Biochemist: Which surface does the binder cover? The target is a flavin reductase family protein from Alphaproteobacteria, and these are the sequences.

Target: MSKSLNARAFREALGGFATGVTIITTRDEAGDPIGVTASSFNSVSLDPPLVLWSLAKDSRSLPAFRAKGEFAVHVLANGQEHLADTFARSGEDKFKGQEWHESATGVPLFELFVARFECRTAHEYDGGDHVILVGEVTEFEAQDLPPLIYQGGAYGQYRRLETKAEDLGEPPLTGPNS

Starting binder: ESIYDRLMRDTGISPKKYLAISRKRLARLESRGGPPKAIAKVRNRVEYLEAKVAANPDSDDDAQ

Predicted structure:
């Protein structure tokens, strides 16, 4: 039995799990808009409506997320790779040149997305070198756009698998935890 | 040229679909009494996209 994990191999294995890509936004106490690219988004519950994501404890954005207690999750569409890269990096003026507005409480909201979830922070849990942030969804919207995919450290596209004739029955509804 | 044209090129969304999305958003903002700056921005986008659609009325809808 191994007594330790090879960190590089572990990270590579984790990257095998295909995900969507999100940008998660908030506003800091100085009034500056904050956004972070994340691939850790997942559903938690339908009732109450809960989602989660994780943020590194050493992130410069963590104090803003904690202080505001509100955030918006944007599931990115195919073609938004440049936007994802912008918010994955440190830097100033990341919101310059982007199409966005703010919620009633000042949280930045992007205009195009697969889905957007406006959240009030419900819980924060310790996750080792990350914190897990659970949000209660207060508003959401979907735009029926194809998603941006992330797998193996690279962006990809979603392609729906072919539906056979004998499978023309209505598919079962899926919830956030399916 | 415009930010809207860039977004449409990058995502492949058609002007008609982007207009539909924008009109839905405008209606929601107006019904809730949303922030005046947000309403004004979306109205400008709707006007831009209406002109775009009118100039090319046979443009494709987004493919599924």
């Amino acid at each position: 039995m191994s007594k330790s994990l090879n960190a590089r191999a572990f990270r590579e294995a984790l990257g095998g799990f295909a995900t969507g890509v999100t940008i998660i936004t908030t506003r800091d106490e100085a009034g500056d808009p904050i956004g972070v690219t994340a691939s850790s988004f997942n559903s938690v519950s339908l009732d109450p409506p809960l989602v989660l994501w994780s943020l590194a404890k050493d992130s410069r954005s963590l104090p803003a997320f904690r202080a505001k207690g509100e955030f918006a999750v944007h599931v990115l569409a195919n073609g938004q790779e440049h936007l994802a890269d912008t918010f994955a990096r440190s830097g100033e003026d990341k919101f310059k040149g982007q199409e966005w507005h703010e919620s009633a409480t000042g949280v930045p909201l992007f205009e195009l997305f697969v889905a957007r979830f406006e959240c009030r922070t419900a819980h924060e849990y310790d996750g080792g070198d990350h914190v897990i942030l659970v949000g209660e969804v207060t508003e959401f919207e979907a735009q029926d756009l194809p998603p941006l995919i992330y797998q193996g450290g690279a962006y990809g596209q979603y392609r729906r698998l072919e539906t056979k004739a004998e499978d023309l029955g209505e598919p079962p509804l899926t919830g956030p935890n399916s | 040229e415009s930010i809207y044209d860039r977004l449409m090129r990058d995502t492949g969304i058609s002007p008609k679909k982007y207009l539909a999305i924008s009109r839905k958003r405008l209606a929601r903002l107006e019904s809730r009494g949303g922030p005046p700056k947000a309403i004004a921005k979306v109205r400008n986008r709707v006007e831009y996209l209406e002109a775009k659609v009118a100039a090319n009325p046979d443009s494709d809808d987004d493919a599924q």

Structural biologist: It covers a patch of strands and loops where the target's acidic E99, E111, E139, E141 and D144 surround or adjoin the hydrophobic L112 and L145. Three binder helices lie across it. Every structure and outcome here comes from prediction, with no binding measured.

Biochemist: Each variant is compared with the incumbent, the best design up to that point. What does I21V do in the binder's second helix?

Structural biologist: I21 rests against the target's Q143. With valine, predicted affinity falls. The variant has no reliable placement, so its contacts are unknown, but the shorter side chain may fill the space less well.

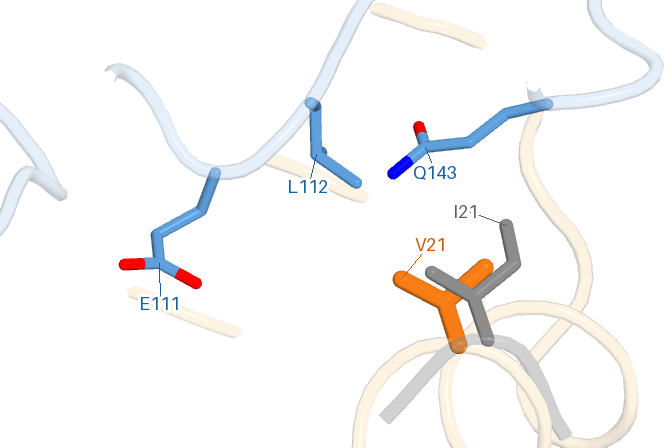
I21V near the target's E111, L112 and Q143, with the old side chain gray, the new one orange and target residues blue. In every panel, a dashed line is a polar contact in that particular model; the description keeps to bonds found in a majority of the models.

Biochemist: And I21T together with K17D, in the same helix?

Structural biologist: Besides I21's contact, this involves K17, which bonds to both the side chain and backbone of the target's D144 and touches L145. The pair ranks worse, with an uncertain binding position. Aspartate could repel D144 and threonine offers less hydrophobic surface, but their effects cannot be separated.

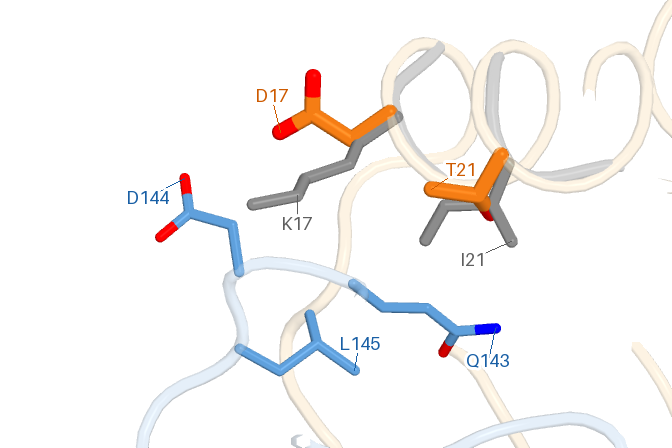
K17D and I21T, overlaid on the earlier design's pose, with the target's Q143, D144 and L145.

Biochemist: What about T11A in the first helix?

Structural biologist: T11 only grazes the target's N78, G79 and Q80. Alanine gives a predicted loss and no dependable pose. Such faint starting contacts do little to explain it.

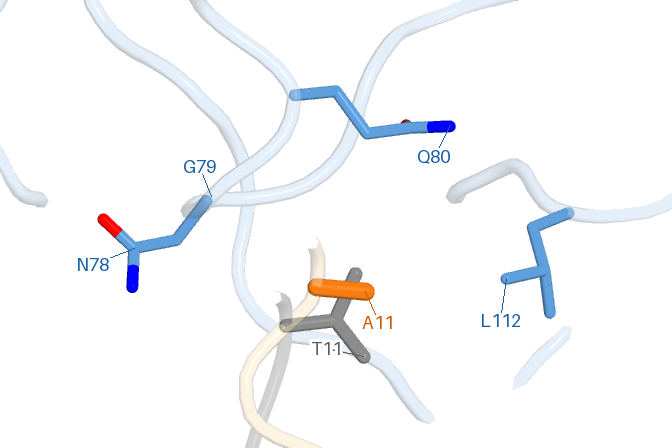
T11A beside the target's N78, G79, Q80 and L112.

Biochemist: How do R6L and D10L fare together?

Structural biologist: In the first helix, R6 hydrogen-bonds to the backbone of the target's G97, while D10 brushes N78 and G79. This variant is predicted to bind more weakly, and its placement is unclear. Leucine cannot supply R6's bond, though either change could be responsible.

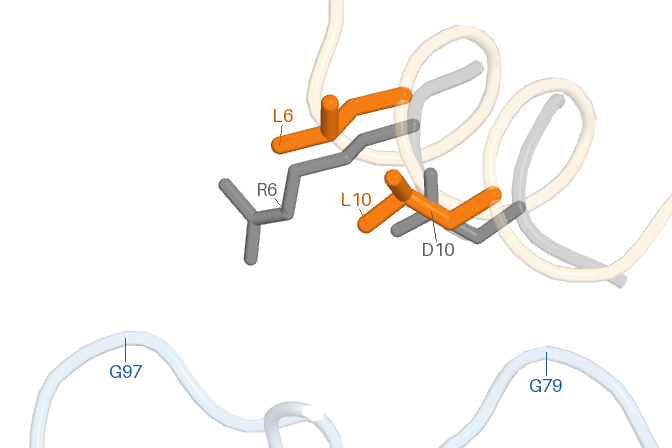
R6L and D10L with the target's G79 and G97.

Biochemist: What happens with R45K in the third helix?

Structural biologist: R45 forms salt bridges with the target's E99 and E111 and lies against E111. Lysine brings a large predicted gain, and this variant becomes the incumbent. Both bridges persist. Elsewhere, the binder's I13 reaches L112 and its R28 pairs with E139, while K17 loses its bridge to D144. Perhaps the smaller charged group lets the whole binder settle better.

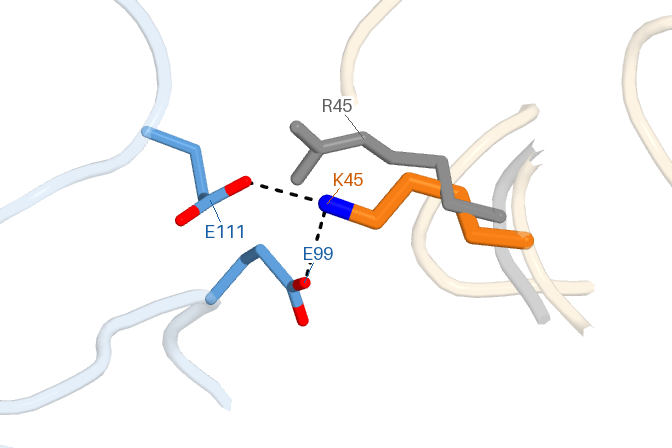
R45K with the target's E99 and E111.

Biochemist: With K45 in place, what does P35K do?

Structural biologist: P35 sits in a binder loop with no lasting target contact. Predicted affinity is essentially unchanged, so the incumbent stays. Lysine finds no steady partner either, which probably explains the indifference.

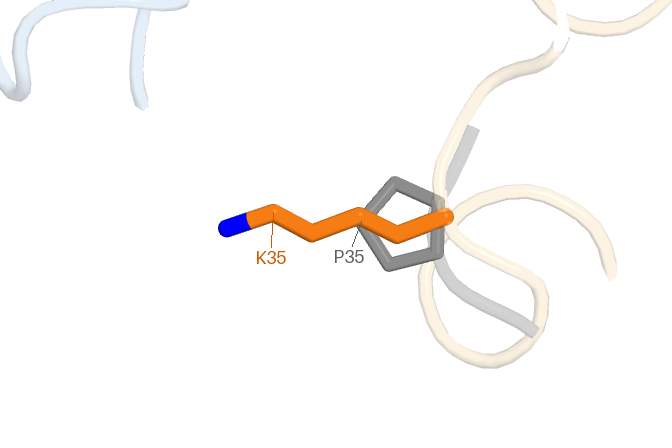
P35K, with no target residue near enough to be drawn.

Biochemist: And Y4N combined with Y18I?

Structural biologist: Y4, in the first helix, skims the target's E99, and Y18, in the second, leans on L112. The predicted loss is large, and the binder cannot be placed with confidence. Losing a ring over that leucine is a plausible cause, but Y4N may contribute too.

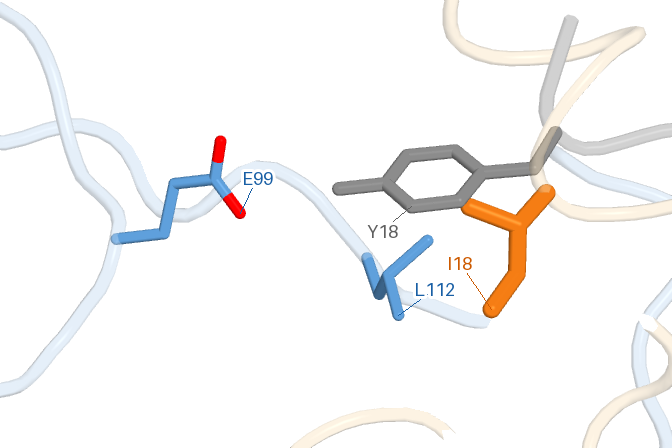
Y18I near the target's E99 and L112.

Biochemist: How about D10G alone?

Structural biologist: D10 has only its light contact with the target's N78 and G79. The variant ranks worse. Glycine keeps that contact, and the binder's K17 regains its bridge to D144, but its R25 loses one to E111. Glycine's flexibility may weaken the first helix.

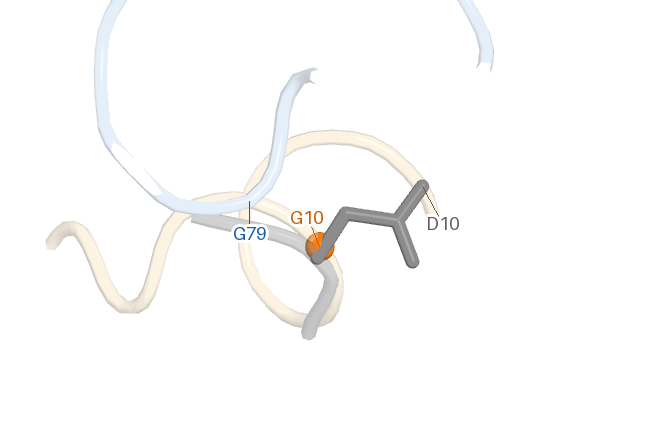
D10G beside the target's G79.

Biochemist: What does I3Y do near the start of that helix?

Structural biologist: I3 nestles against the target's Q98 and E99. Tyrosine is predicted to destabilize the complex greatly. It touches E99 and hydrogen-bonds to its backbone, yet the binder's R6 loses G97, L7 loses E99, and R25 loses its bridge to E111. The bulky ring may displace the helix, costing more than its new bond supplies.

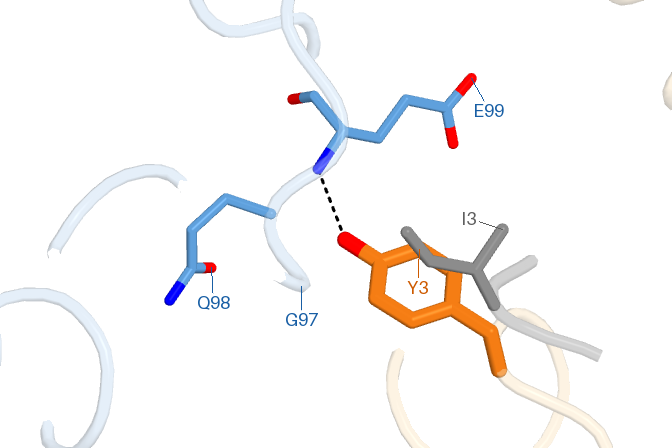
I3Y with the target's G97, Q98 and E99.

Biochemist: And I3N with K45R?

Structural biologist: I3 lies against the target's Q98 and E99, and K45 bridges E99 and E111. Predicted affinity falls sharply. Asparagine hardly reaches E99, arginine bridges only E111, and the binder's K17 loses a backbone bond to Q143. Reversing the earlier gain probably matters, so asparagine's own cost is unclear.

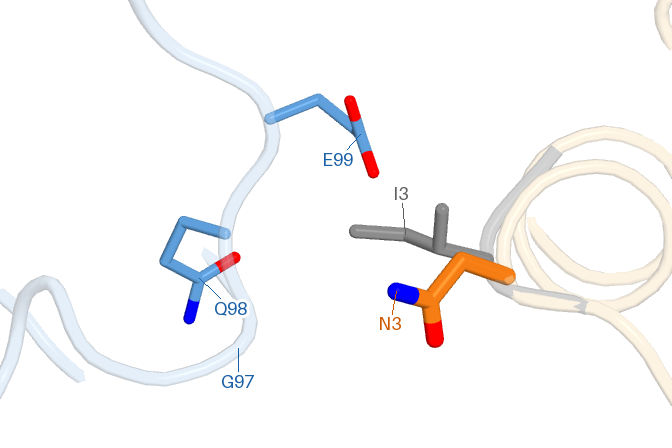
I3N with the target's G97, Q98 and E99.

Biochemist: What about K41Y in the third helix?

Structural biologist: In the incumbent, K41 only brushes the target's E99 and W100. Tyrosine ranks far worse. Its ring meets E99, as do the binder's Y4 and Y18, while L7 leaves L112. K17 bridges D144 but loses Q143 and L145. Removing a positive charge and crowding the acidic E99 may pull the interface out of alignment.

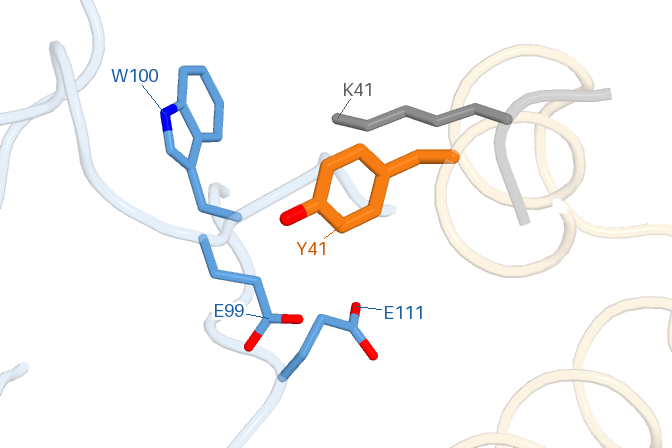
K41Y with the target's E99, W100 and E111.

Biochemist: How does Y4K with T11L turn out?

Structural biologist: Y4 grazes the target's E99, and T11 now rests on Q80. The result is a predicted loss. K4 forms a salt bridge with E99, and L11 touches Q80 and L112, but the binder's I13 loses both L112 and L145 amid other shifts. The new leucine may crowd I13 out, though the pair does not isolate that effect.

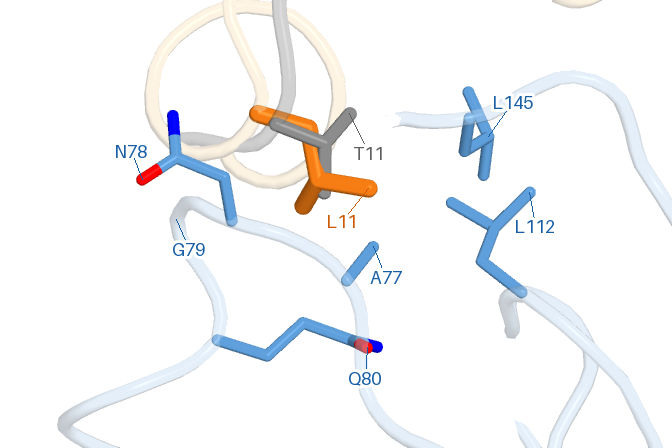
T11L near the target's N78, G79, Q80, L112 and L145.

Biochemist: And D10E with R25S?

Structural biologist: D10 skims the target's N78 and G79. R25, in the second helix, lies against H101, hydrogen-bonds to it and bridges E111. The variant is predicted to bind more tightly and becomes the incumbent. E10 just reaches G79, and S25 just reaches E141. The binder's Y4 settles against E99, I21 gains L145 as I13 loses it, and K17 trades its Q143 bond for the D144 bridge. Glutamate may favor the helix, or serine may relieve crowding; neither can be credited alone.

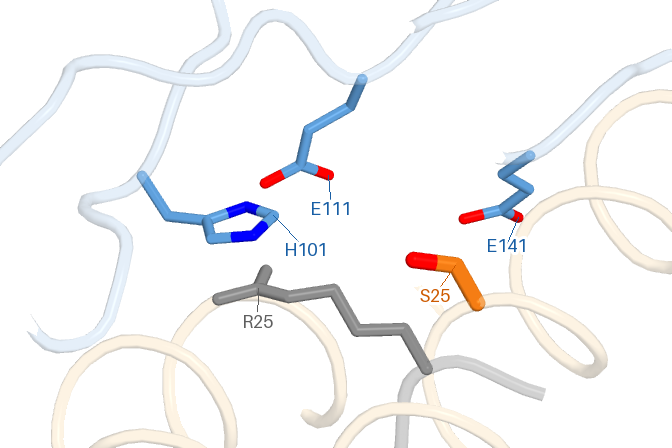
R25S with the target's H101, E111 and E141.

Biochemist: With E10 and S25 carried forward, what does R28Y do?

Structural biologist: R28, in the second helix, bridges the target's E139 and E141 and bonds to the F140 backbone, but sits near the positive R116. The variant ranks about the same and is not kept. Tyrosine hydrogen-bonds to E139 and the binder's S25 to E141, while L7 leaves L112. Those bonds and reduced repulsion may offset the lost bridges.

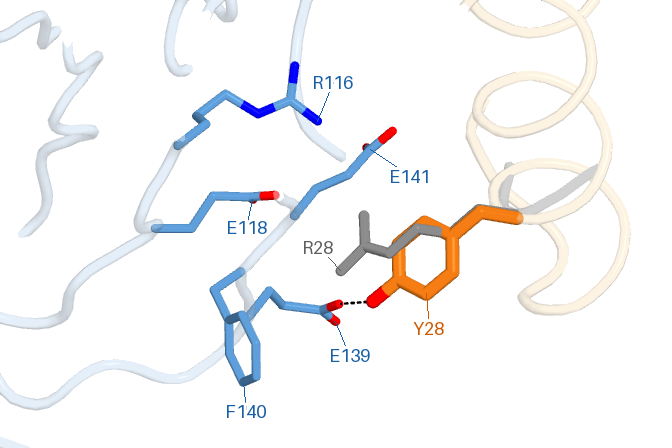
R28Y with the target's R116, E139, F140 and E141.

Biochemist: What about I13M, in the loop after the first helix?

Structural biologist: I13 contacts the target's L112. Predicted affinity holds level, leaving the incumbent in place. Methionine touches both L112 and L145, and S25 again bonds to E141. A flexible hydrophobic side chain seems to do the same job as isoleucine.

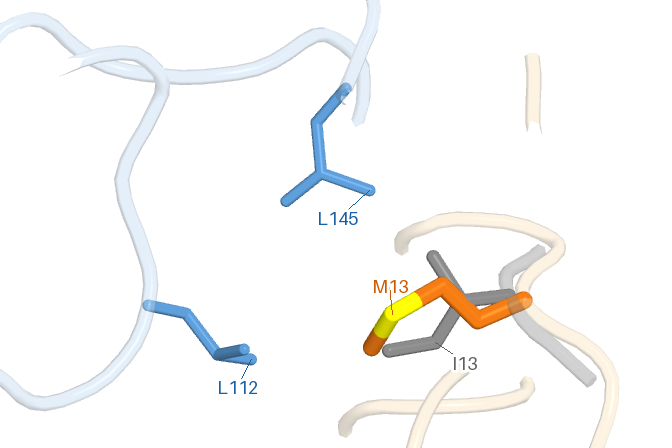
I13M with the target's L112 and L145.

Biochemist: And two prolines, I3P and Y4P?

Structural biologist: I3 touches the target's Q98 and E99, and Y4 touches E99. There is no clear predicted gain or loss, so neither change is kept. Both prolines contact E99, and P3 also meets G97. The binder's T11 gains L112, and its V42 gains H101. Proline is probably tolerated because a helix's first turn needs no backbone NH donors.

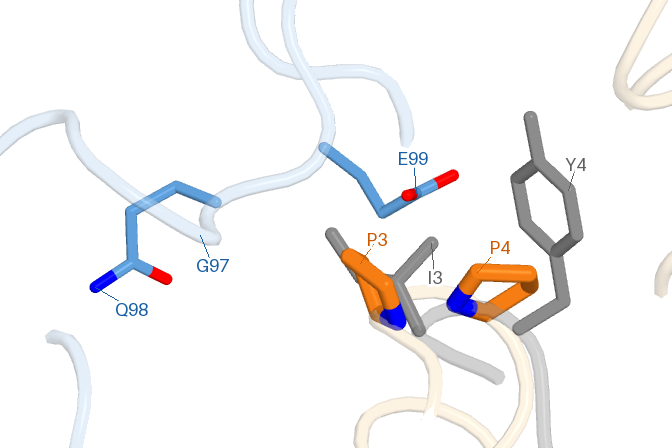
I3P and Y4P with the target's G97, Q98 and E99.

Biochemist: What does Y4K do by itself?

Structural biologist: Y4 lies against the target's E99. Lysine is predicted to stabilize the complex, making this the incumbent. It keeps that contact and adds a salt bridge, the likely source of the gain. The binder's S25 bonds to E141, while I3 loses Q98 and L7 loses L112. This points to T11L as the trouble in the earlier pair, although the background has since changed.

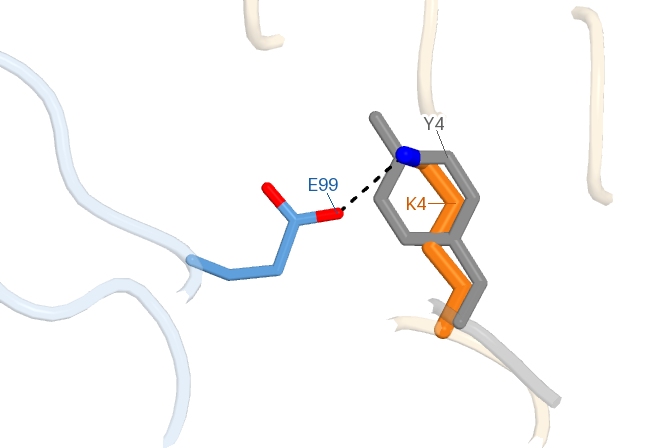
Y4K with the target's E99.

Biochemist: How about I13W with A38S?

Structural biologist: I13 rests on the target's L112, and A38, in the third helix, on H101. Predicted affinity falls steeply. Tryptophan leaves L112 for L145 and P146. Serine keeps H101 and bonds to the E102 backbone, while the binder's P35 and V42 gain contacts. The ring may be too big for the place that isoleucine and methionine fit, but serine's share is unknown.

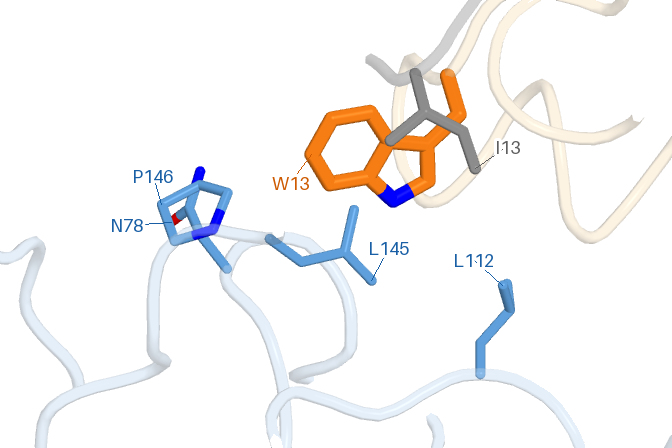
I13W with the target's N78, L112, L145 and P146.

Biochemist: Which design is best overall?

Structural biologist: The one carrying Y4K, D10E, R25S and R45K. It ranks far better than the start, and its interface is predicted with confidence.

Final binder: ESIKDRLMRETGISPKKYLAISRKSLARLESRGGPPKAIAKVRNKVEYLEAKVAANPDSDDDAQ

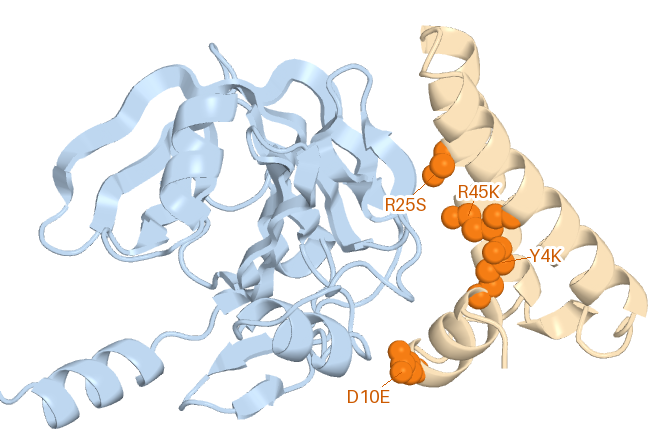
The final complex, with the target pale blue, the binder pale orange and side chains that differ from the start shown as orange spheres.

Biochemist: So what does this target want from a binder?

Structural biologist: The predictions favor positive side chains facing its acidic residues: binder K4 at E99, K45 at E111, K17 at D144, and R28 and R32 at E141 and E139. Lysine beats arginine at 45, whereas tyrosine can stand in at 28. The binder's R6 and K41 add bonds to the target's backbone at G97 and W100.

They also favor well-fitted nonpolar contacts: isoleucine or methionine at binder position 13 and tyrosine at 18 against L112, isoleucine at 21 against Q143 and L145, and a compact residue at 3 beside E99, which L7 also touches. E10 and S25 are favored as a pair.

They argue against tyrosine at 3 or 41, glycine at 10, and trimming T11 or I21. Leucine at 11, tryptophan at 13 and aspartate at 17 are suspect, though seen only alongside other changes. A new contact is worth little if it displaces those around it.